The antibody Fv covered a small, highly charged patch on a bacterial DUF5872 domain-containing protein, made up of one helix and the residues leading into it. All structures and binding effects described here were computed with a model, and none was measured.

Target: MPSKKSFKRSKRSSKGKKSRGLKKTQGRLKLSKITRSPIKGKKLRAHFSDGTHTDFGAAGMSDYTKHKDSDRMKRYLSRHRKRENWKSPKTPGALSRWVLWNKPSLRDSIRDYKKRFNL

Starting Fv: VH: QVQLVQSGAEVKKPGASVKVSCKASGYTFTSSNMHWVRQAPGQGLEWMGYINPENGNAKYNEKFKGKATMTSDTSASTAYMELSSLRSDDTAVYYCARVVLENQGGLDYWGQGTTVTVSS VL: DIVMTQSPSTLSASVGDRVTITCKASQSISNYLAWYQQKPGKAPKLLISDAKTLQSGVPSRFSGSGSGTEFTLTISSLQPDDFATYFCQQNVIYPRTFGQGTKLEIK

Modelled complex:
Amino acid sequence: MPSKKSFKRSKRSSKGKKSRGLKKTQGRLKLSKITRSPIKGKKLRAHFSDGTHTDFGAAGMSDYTKHKDSDRMKRYLSRHRKRENWKSPKTPGALSRWVLWNKPSLRDSIRDYKKRFNL
Amino acid sequence: QVQLVQSGAEVKKPGASVKVSCKASGYTFTSSNMHWVRQAPGQGLEWMGYINPENGNAKYNEKFKGKATMTSDTSASTAYMELSSLRSDDTAVYYCARVVLENQGGLDYWGQGTTVTVSS
Amino acid sequence: DIVMTQSPSTLSASVGDRVTITCKASQSISNYLAWYQQKPGKAPKLLISDAKTLQSGVPSRFSGSGSGTEFTLTISSLQPDDFATYFCQQNVIYPRTFGQGTKLEIK
């Protein structure tokens, strides 16, 4: 009866003996750093502890950390909320929302992003 | 559908305070900052500041710091502006207005205005 | 602060005329400019945002042009309802600032 693959609900037991549960807890995602993006047309690159990266922010466009305009931020949020998943931390939309369109300071925005997602 | 309804006219003596209200309806109150604009008799429009109803932060034109206090009550969808230590040159019409959500700004809906008269 | 200067301060015109009101910013504001109409005893009404974008319900005889530091509001054929005071406003930085107004009067 090899139909067990239909369910991956038992997280706790998987953590226990399969020891691969330890890999899941050791695999907790961390934000390693944010650098300039090497991709033409992108502002920044987020680097994650699993070796992956995400490029985000349109180069040549302003953002809240630069203009600090609350009215512009509310407009940005209104346009993007319905088209992006801001709860998925590795997506370009979430990174833009929480790093570029969150707090007036880039440093404070990055700090809040890490705290919000336990990164 | 969007409507901003302000409190009625006020006559005050110098040294008094006044609190003007602006009740919003027809949109999500926290989605836009509420701005305040004054117009002295026979004069142009002067931006005073805003309240961000989502977080309670206000931003003031430096000219009105210490004179005006802007607040909001999200449960009542109402913005407030209090003017303290009134003087005769505070006599004006005071407007609340919200910012357009879909473009580069502009105040797309205005309250009807509240006339504050300060006289001895 | 960005100073917004309107010209003329007063404009006399007749129904059917084409009129142009100019707004000049003391520094570049890109297209972050709004135009308002105000009638006596009434709140201002937003006509144009983003320098050129006509607001819903505003007659097509109104148009805006310009970018950077110089902007115009044009009424192509004046109607009786258009006699009012017009204001420009920059919304690129705080404090927001208005032009001093242009009173459009019947000739």

Residues are numbered sequentially along each chain, not by an antibody scheme. In the starting model, light Y94 and light R96 both engaged target D69 and D71, while heavy N33 and H35 also hydrogen bonded to D71. Heavy T30, N33, N52 and E54 surrounded target K74, heavy Y50 lay against target S70, and light Y32 and V92 contacted target R72. Each step made one change to the template, meaning the best design up to that point, and was compared with it.

## Step 1: light Y94K

Light Y94K, in CDR-L3, ranked far worse. The tyrosine had rested against target D69 and hydrogen bonded to both D69 and D71. Lysine might seem a natural partner for two aspartates, but the variant could not be placed reliably on the target. A flexible charged chain was probably a poor substitute for the flat ring.

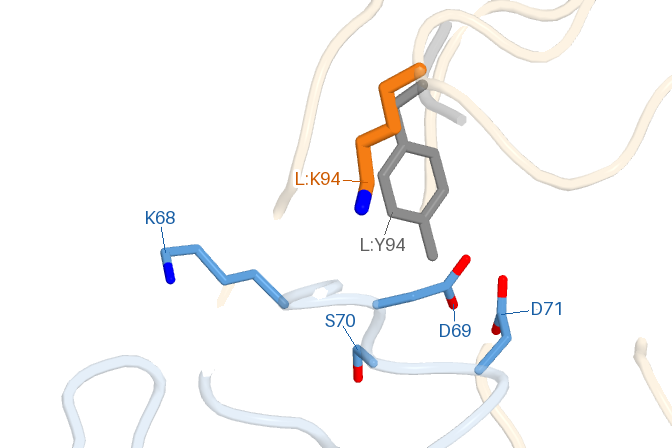
Light Y94K overlaid on the template pose near target D69 and D71, with the old side chain gray, the new one orange and target residues blue. These views use one predicted model apiece and draw its polar contacts as dashes; the text follows the consensus of the predictions, so the two can differ.

## Step 2: light Y94A

With light Y94A, computed binding went down sharply. Alanine offered neither the ring that had covered target D69 nor the hydroxyl that had reached the aspartates, and no dependable pose emerged. This step alone could not tell which loss mattered more.

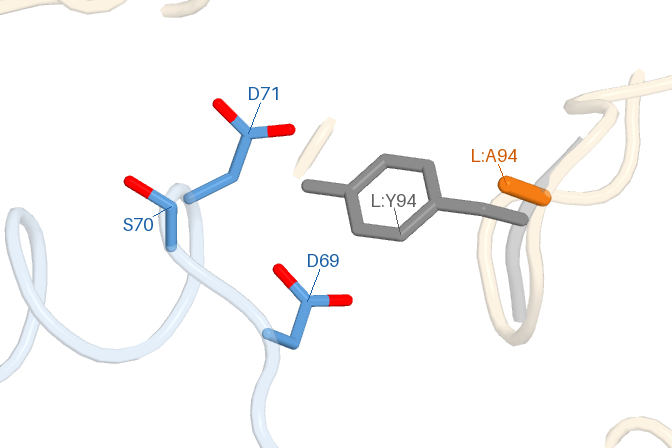
Light Y94A overlaid on the template pose beside target D69, S70 and D71.

## Step 3: heavy S32Y

Heavy S32Y, in CDR-H1, was predicted to destabilize the complex greatly. The serine had only grazed target K74, so there was little direct contact to lose. Tyrosine may have disturbed the loop carrying heavy T30 and N33, although the variant's placement was too uncertain to show this.

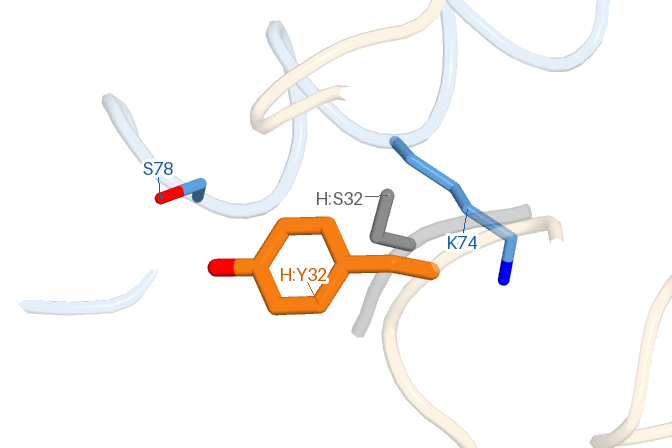
Heavy S32Y superimposed on the template pose, with target K74 and S78.

## Step 4: light Y94F

Light Y94F ranked better and was carried into the template. Phenylalanine gave up the hydrogen bonds to target D69 and D71 but still lay against D69. Nearby, heavy Y50 shifted its packing from target S70 to D71 and gained hydrogen bonds to the S70 side chain and backbone, while light Y32 stopped packing against target R72. Taken with the alanine result, this suggested that the ring was the useful part of the tyrosine.

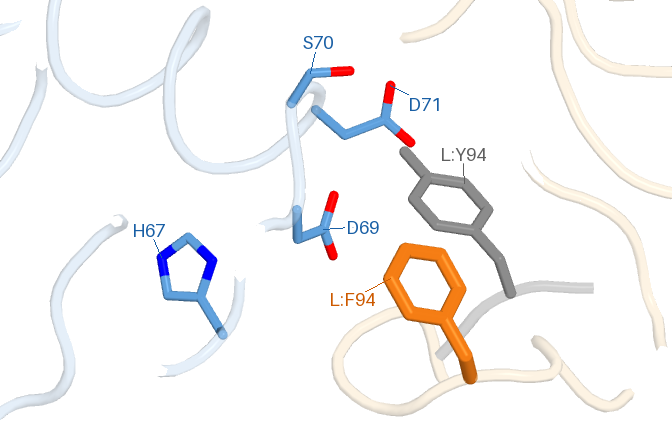
Light Y94F beside target H67, D69, S70 and D71.

## Step 5: light R96F

The modelled interaction got much weaker with light R96F. This CDR-L3 arginine had formed salt bridges with target D69 and D71, and the variant had no trustworthy pose. Phenylalanine probably left two closely spaced carboxylates facing a nonpolar ring, with no charge to offset them.

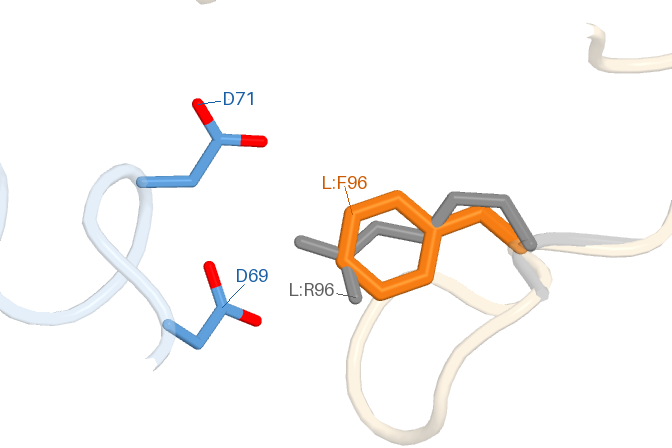
Light R96F overlaid on the template pose at target D69 and D71.

## Step 6: heavy E54W

Heavy E54W ranked far below the template. The glutamate, in CDR-H2, had made a salt bridge with target K74, and the tryptophan variant could not be positioned with any certainty. Loss of the charge pair was a likely cause, though the bulk of the indole could also have contributed.

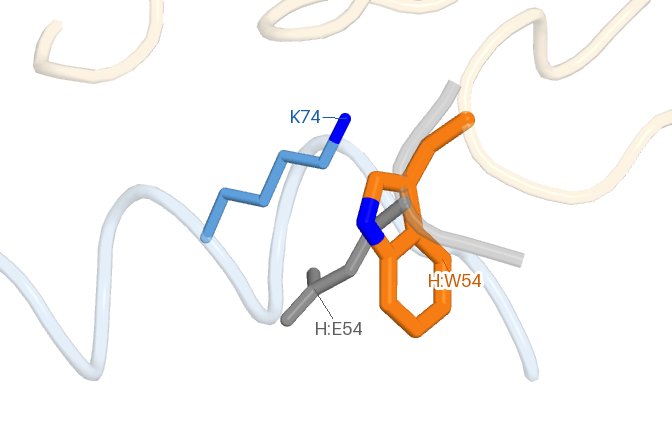
Heavy E54W next to target K74.

## Step 7: light F94N

Computed binding fell steeply with light F94N. The ring's contact with target D69 was removed, and no convincing pose remained. Asparagine can donate hydrogen bonds to an aspartate, yet it fared poorly, like lysine and alanine, which strengthened the case for an aromatic side chain here.

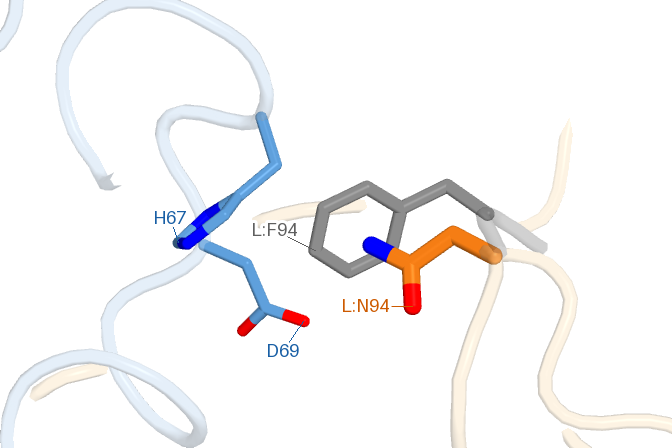
Light F94N with target H67 and D69.

## Step 8: heavy N103Q

Heavy N103Q, in CDR-H3, left the ranking about the same and was not kept. The asparagine had made a backbone hydrogen bond to target R75 and leaned on target R79, whereas glutamine only brushed R75. Those contacts at the far end of the patch apparently contributed little.

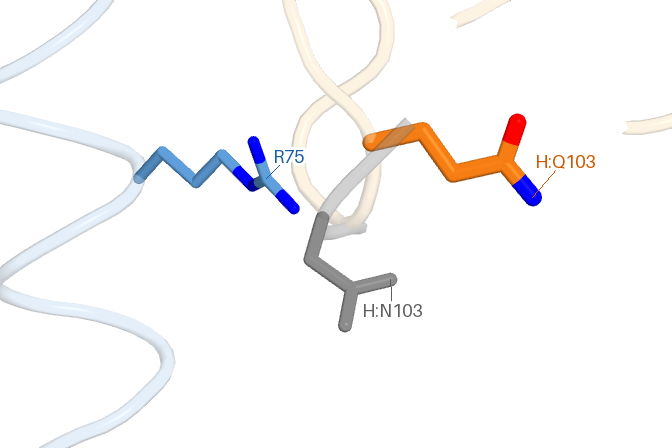
Heavy N103Q near target R75, with the template overlaid on the variant's pose.

## Step 9: heavy Q104G

Computed binding was essentially unchanged by heavy Q104G, so the template kept its glutamine. Both residues made only marginal contact with target R75. Since the whole side chain could go without a clear cost, it seemed to do little for this part of CDR-H3.

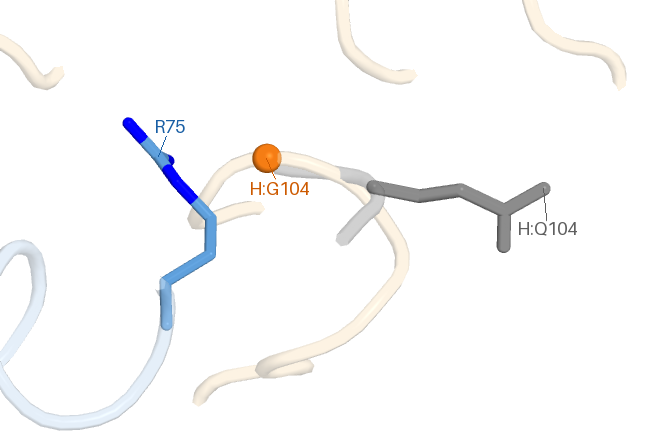
Heavy Q104G beside target R75.

## Step 10: light R96N

Light R96N weakened the modelled interaction. The salt bridges to target D69 and D71 disappeared, and asparagine found no lasting contact of its own. Heavy Y50 gained a hydrogen bond to target D69, while a salt bridge between light D50 and target R75 was lost. The penalty was smaller than with phenylalanine, perhaps because a small polar group suited the acidic site better, but neither neutral residue matched arginine.

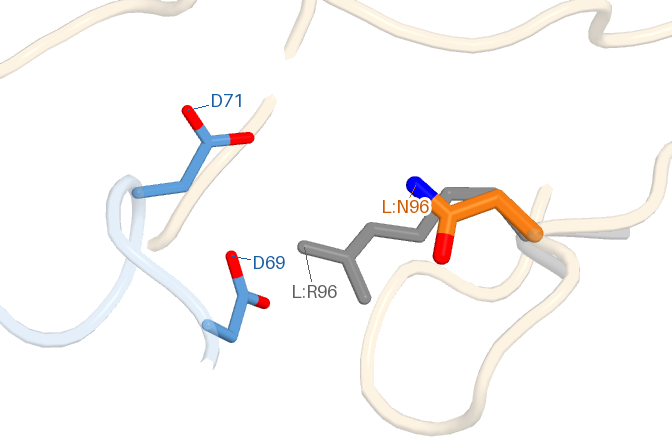
Light R96N with target D69 and D71.

## Step 11: heavy Q104W

Heavy Q104W ranked much worse. Glutamine had scarcely reached target R75, yet with tryptophan the model found no reliable arrangement of the complex. Because glycine had been tolerated, crowding by the large ring was a likelier explanation than any lost contact.

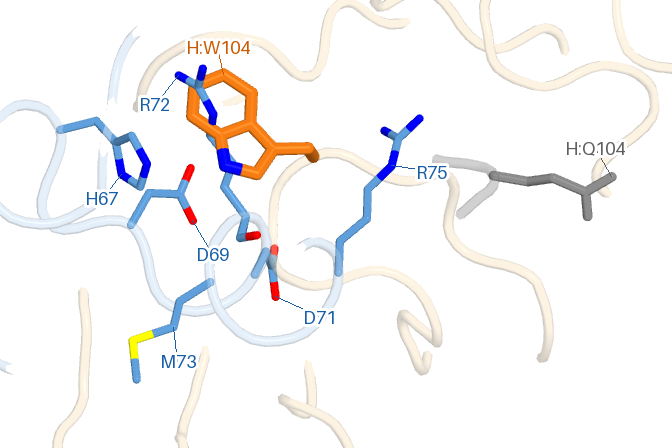
Heavy Q104W superimposed on the template pose among target H67, D69, D71, R72, M73 and R75.

## Step 12: heavy Y50N

Heavy Y50N, in CDR-H2, was predicted to destabilize the complex severely. In the template, this tyrosine hydrogen bonded to the side chain and backbone of target S70 and sat against target D71. The variant's pose was uncertain, but asparagine was probably too short to do both jobs.

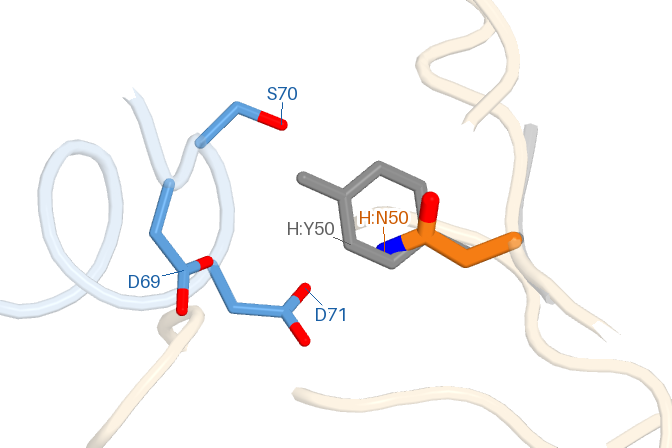
Heavy Y50N overlaid on the template pose by target D69, S70 and D71.

## Step 13: heavy S32H

Computed binding went up with heavy S32H, which joined light Y94F in the template. Histidine, like serine, hardly contacted target K74. Elsewhere, heavy Y50 gained a hydrogen bond to target D69, and light D50 lost its salt bridge to target R75. The same exchange had accompanied a worse ranking in step 10, so the contacts did not explain the gain. Histidine may have supported the loop in a way that the larger tyrosine could not.

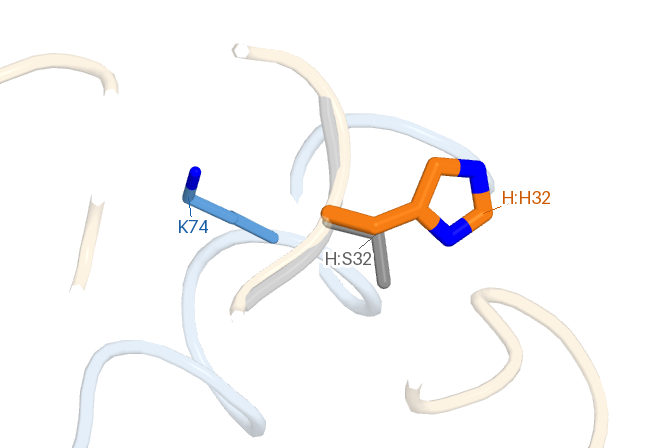
Heavy S32H near target K74.

## Step 14: heavy V100S

The modelled interaction got stronger with heavy V100S, and the template took on this change too. Neither valine nor serine made more than glancing contact with target R75, but the neighboring heavy L101 now packed against that arginine. The benefit therefore looked indirect: removing a branched side chain may have let CDR-H3 settle against the helix.

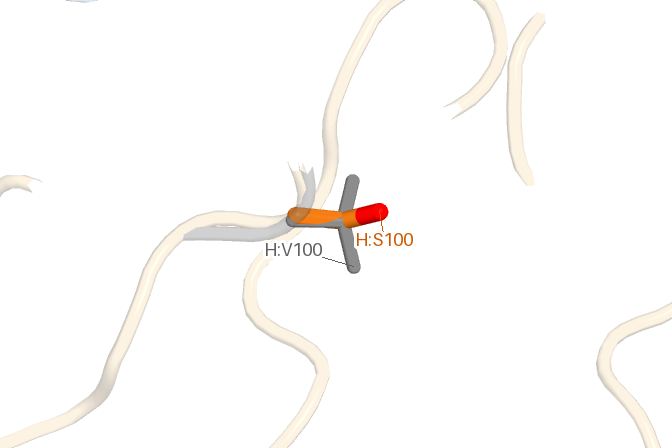
Heavy V100S, with no target residue close enough to be drawn.

## Step 15: heavy Q104N

Heavy Q104N ranked about level with the template and was not adopted. Asparagine skimmed target R75 much as glutamine had. This fitted a position that contributed little directly and accepted small or medium residues, but lacked room for tryptophan.

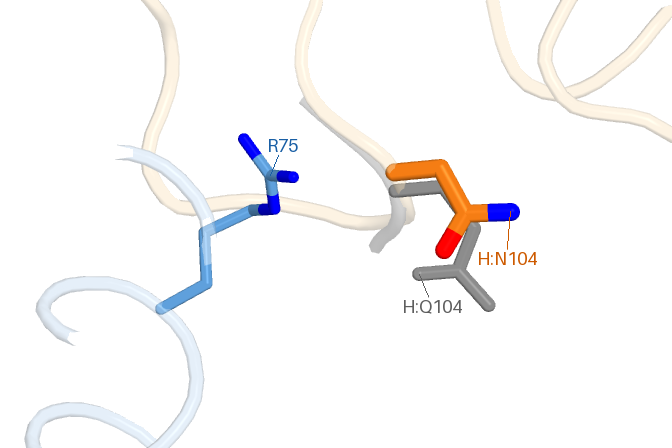
Heavy Q104N next to target R75.

## Step 16: heavy N33H

Heavy N33H, in CDR-H1, sent computed binding far down. Asparagine had hydrogen bonded to target S70, D71 and K74, and also packed against K74. Histidine lay against S70 and K74 but kept only the hydrogen bond to D71. The losses spread to its neighbors, as heavy Y50 lost hydrogen bonds to target D69 and S70, and heavy N52 lost its bond to target K74. The larger ring apparently disrupted a closely fitted polar network.

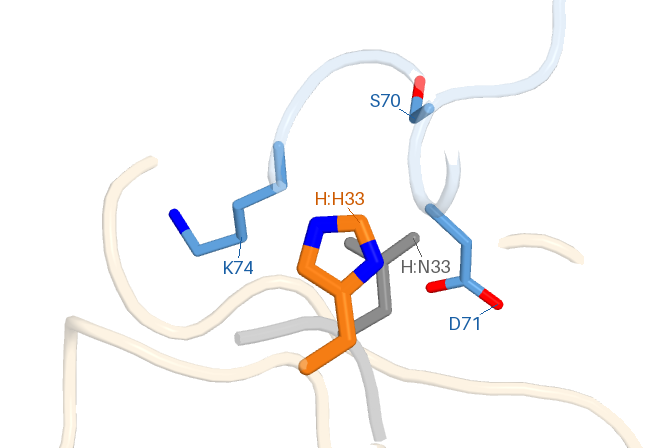
Heavy N33H with target S70, D71 and K74.

## What the predictions favored

The best design was the template from step 14, carrying heavy S32H/V100S and light Y94F. It ranked far better than the start, and its interface was predicted with moderate confidence.

Final Fv: VH: QVQLVQSGAEVKKPGASVKVSCKASGYTFTSHNMHWVRQAPGQGLEWMGYINPENGNAKYNEKFKGKATMTSDTSASTAYMELSSLRSDDTAVYYCARVSLENQGGLDYWGQGTTVTVSS VL: DIVMTQSPSTLSASVGDRVTITCKASQSISNYLAWYQQKPGKAPKLLISDAKTLQSGVPSRFSGSGSGTEFTLTISSLQPDDFATYFCQQNVIFPRTFGQGTKLEIK

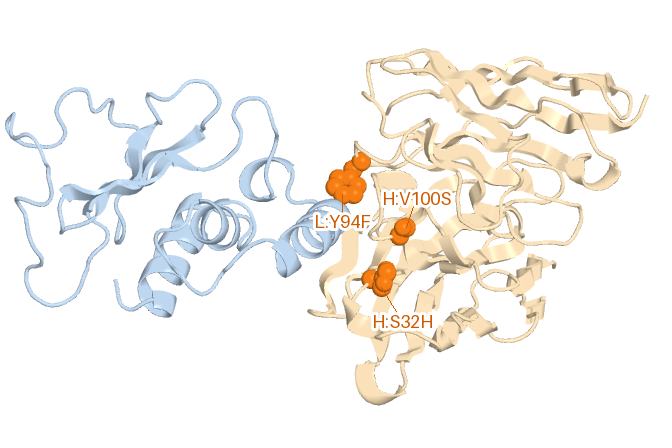
The final complex, with the target pale blue, the binder pale orange and the side chains of heavy S32H/V100S and light Y94F as orange spheres.

The modelled interface centered on target D69, S70, D71 and K74. On the light chain, the predictions favored arginine at 96 to pair with both aspartates and an aromatic ring at 94 to cover D69, with phenylalanine ahead of tyrosine. On the heavy chain, they favored a compact amide at 33, tyrosine at 50 for both packing and hydrogen bonding, and glutamate at 54 opposite target K74. Heavy T30, H35, N52, V99 and L101 also made contacts but were never varied.

Around that core, the preferences seemed to concern loop fit. Histidine did best at heavy 32 and serine beat valine at heavy 100, although neither had much contact with the target. Heavy 103 accepted asparagine or glutamine, and heavy 104 accepted either of those or glycine.

The predictions argued against neutral replacements at light 96, nonaromatic residues at light 94, a short side chain at heavy 50 and histidine at heavy 33. They also disfavored tyrosine at heavy 32 and tryptophan at heavy 54 or 104, where adding a large ring came with a steep drop in computed binding.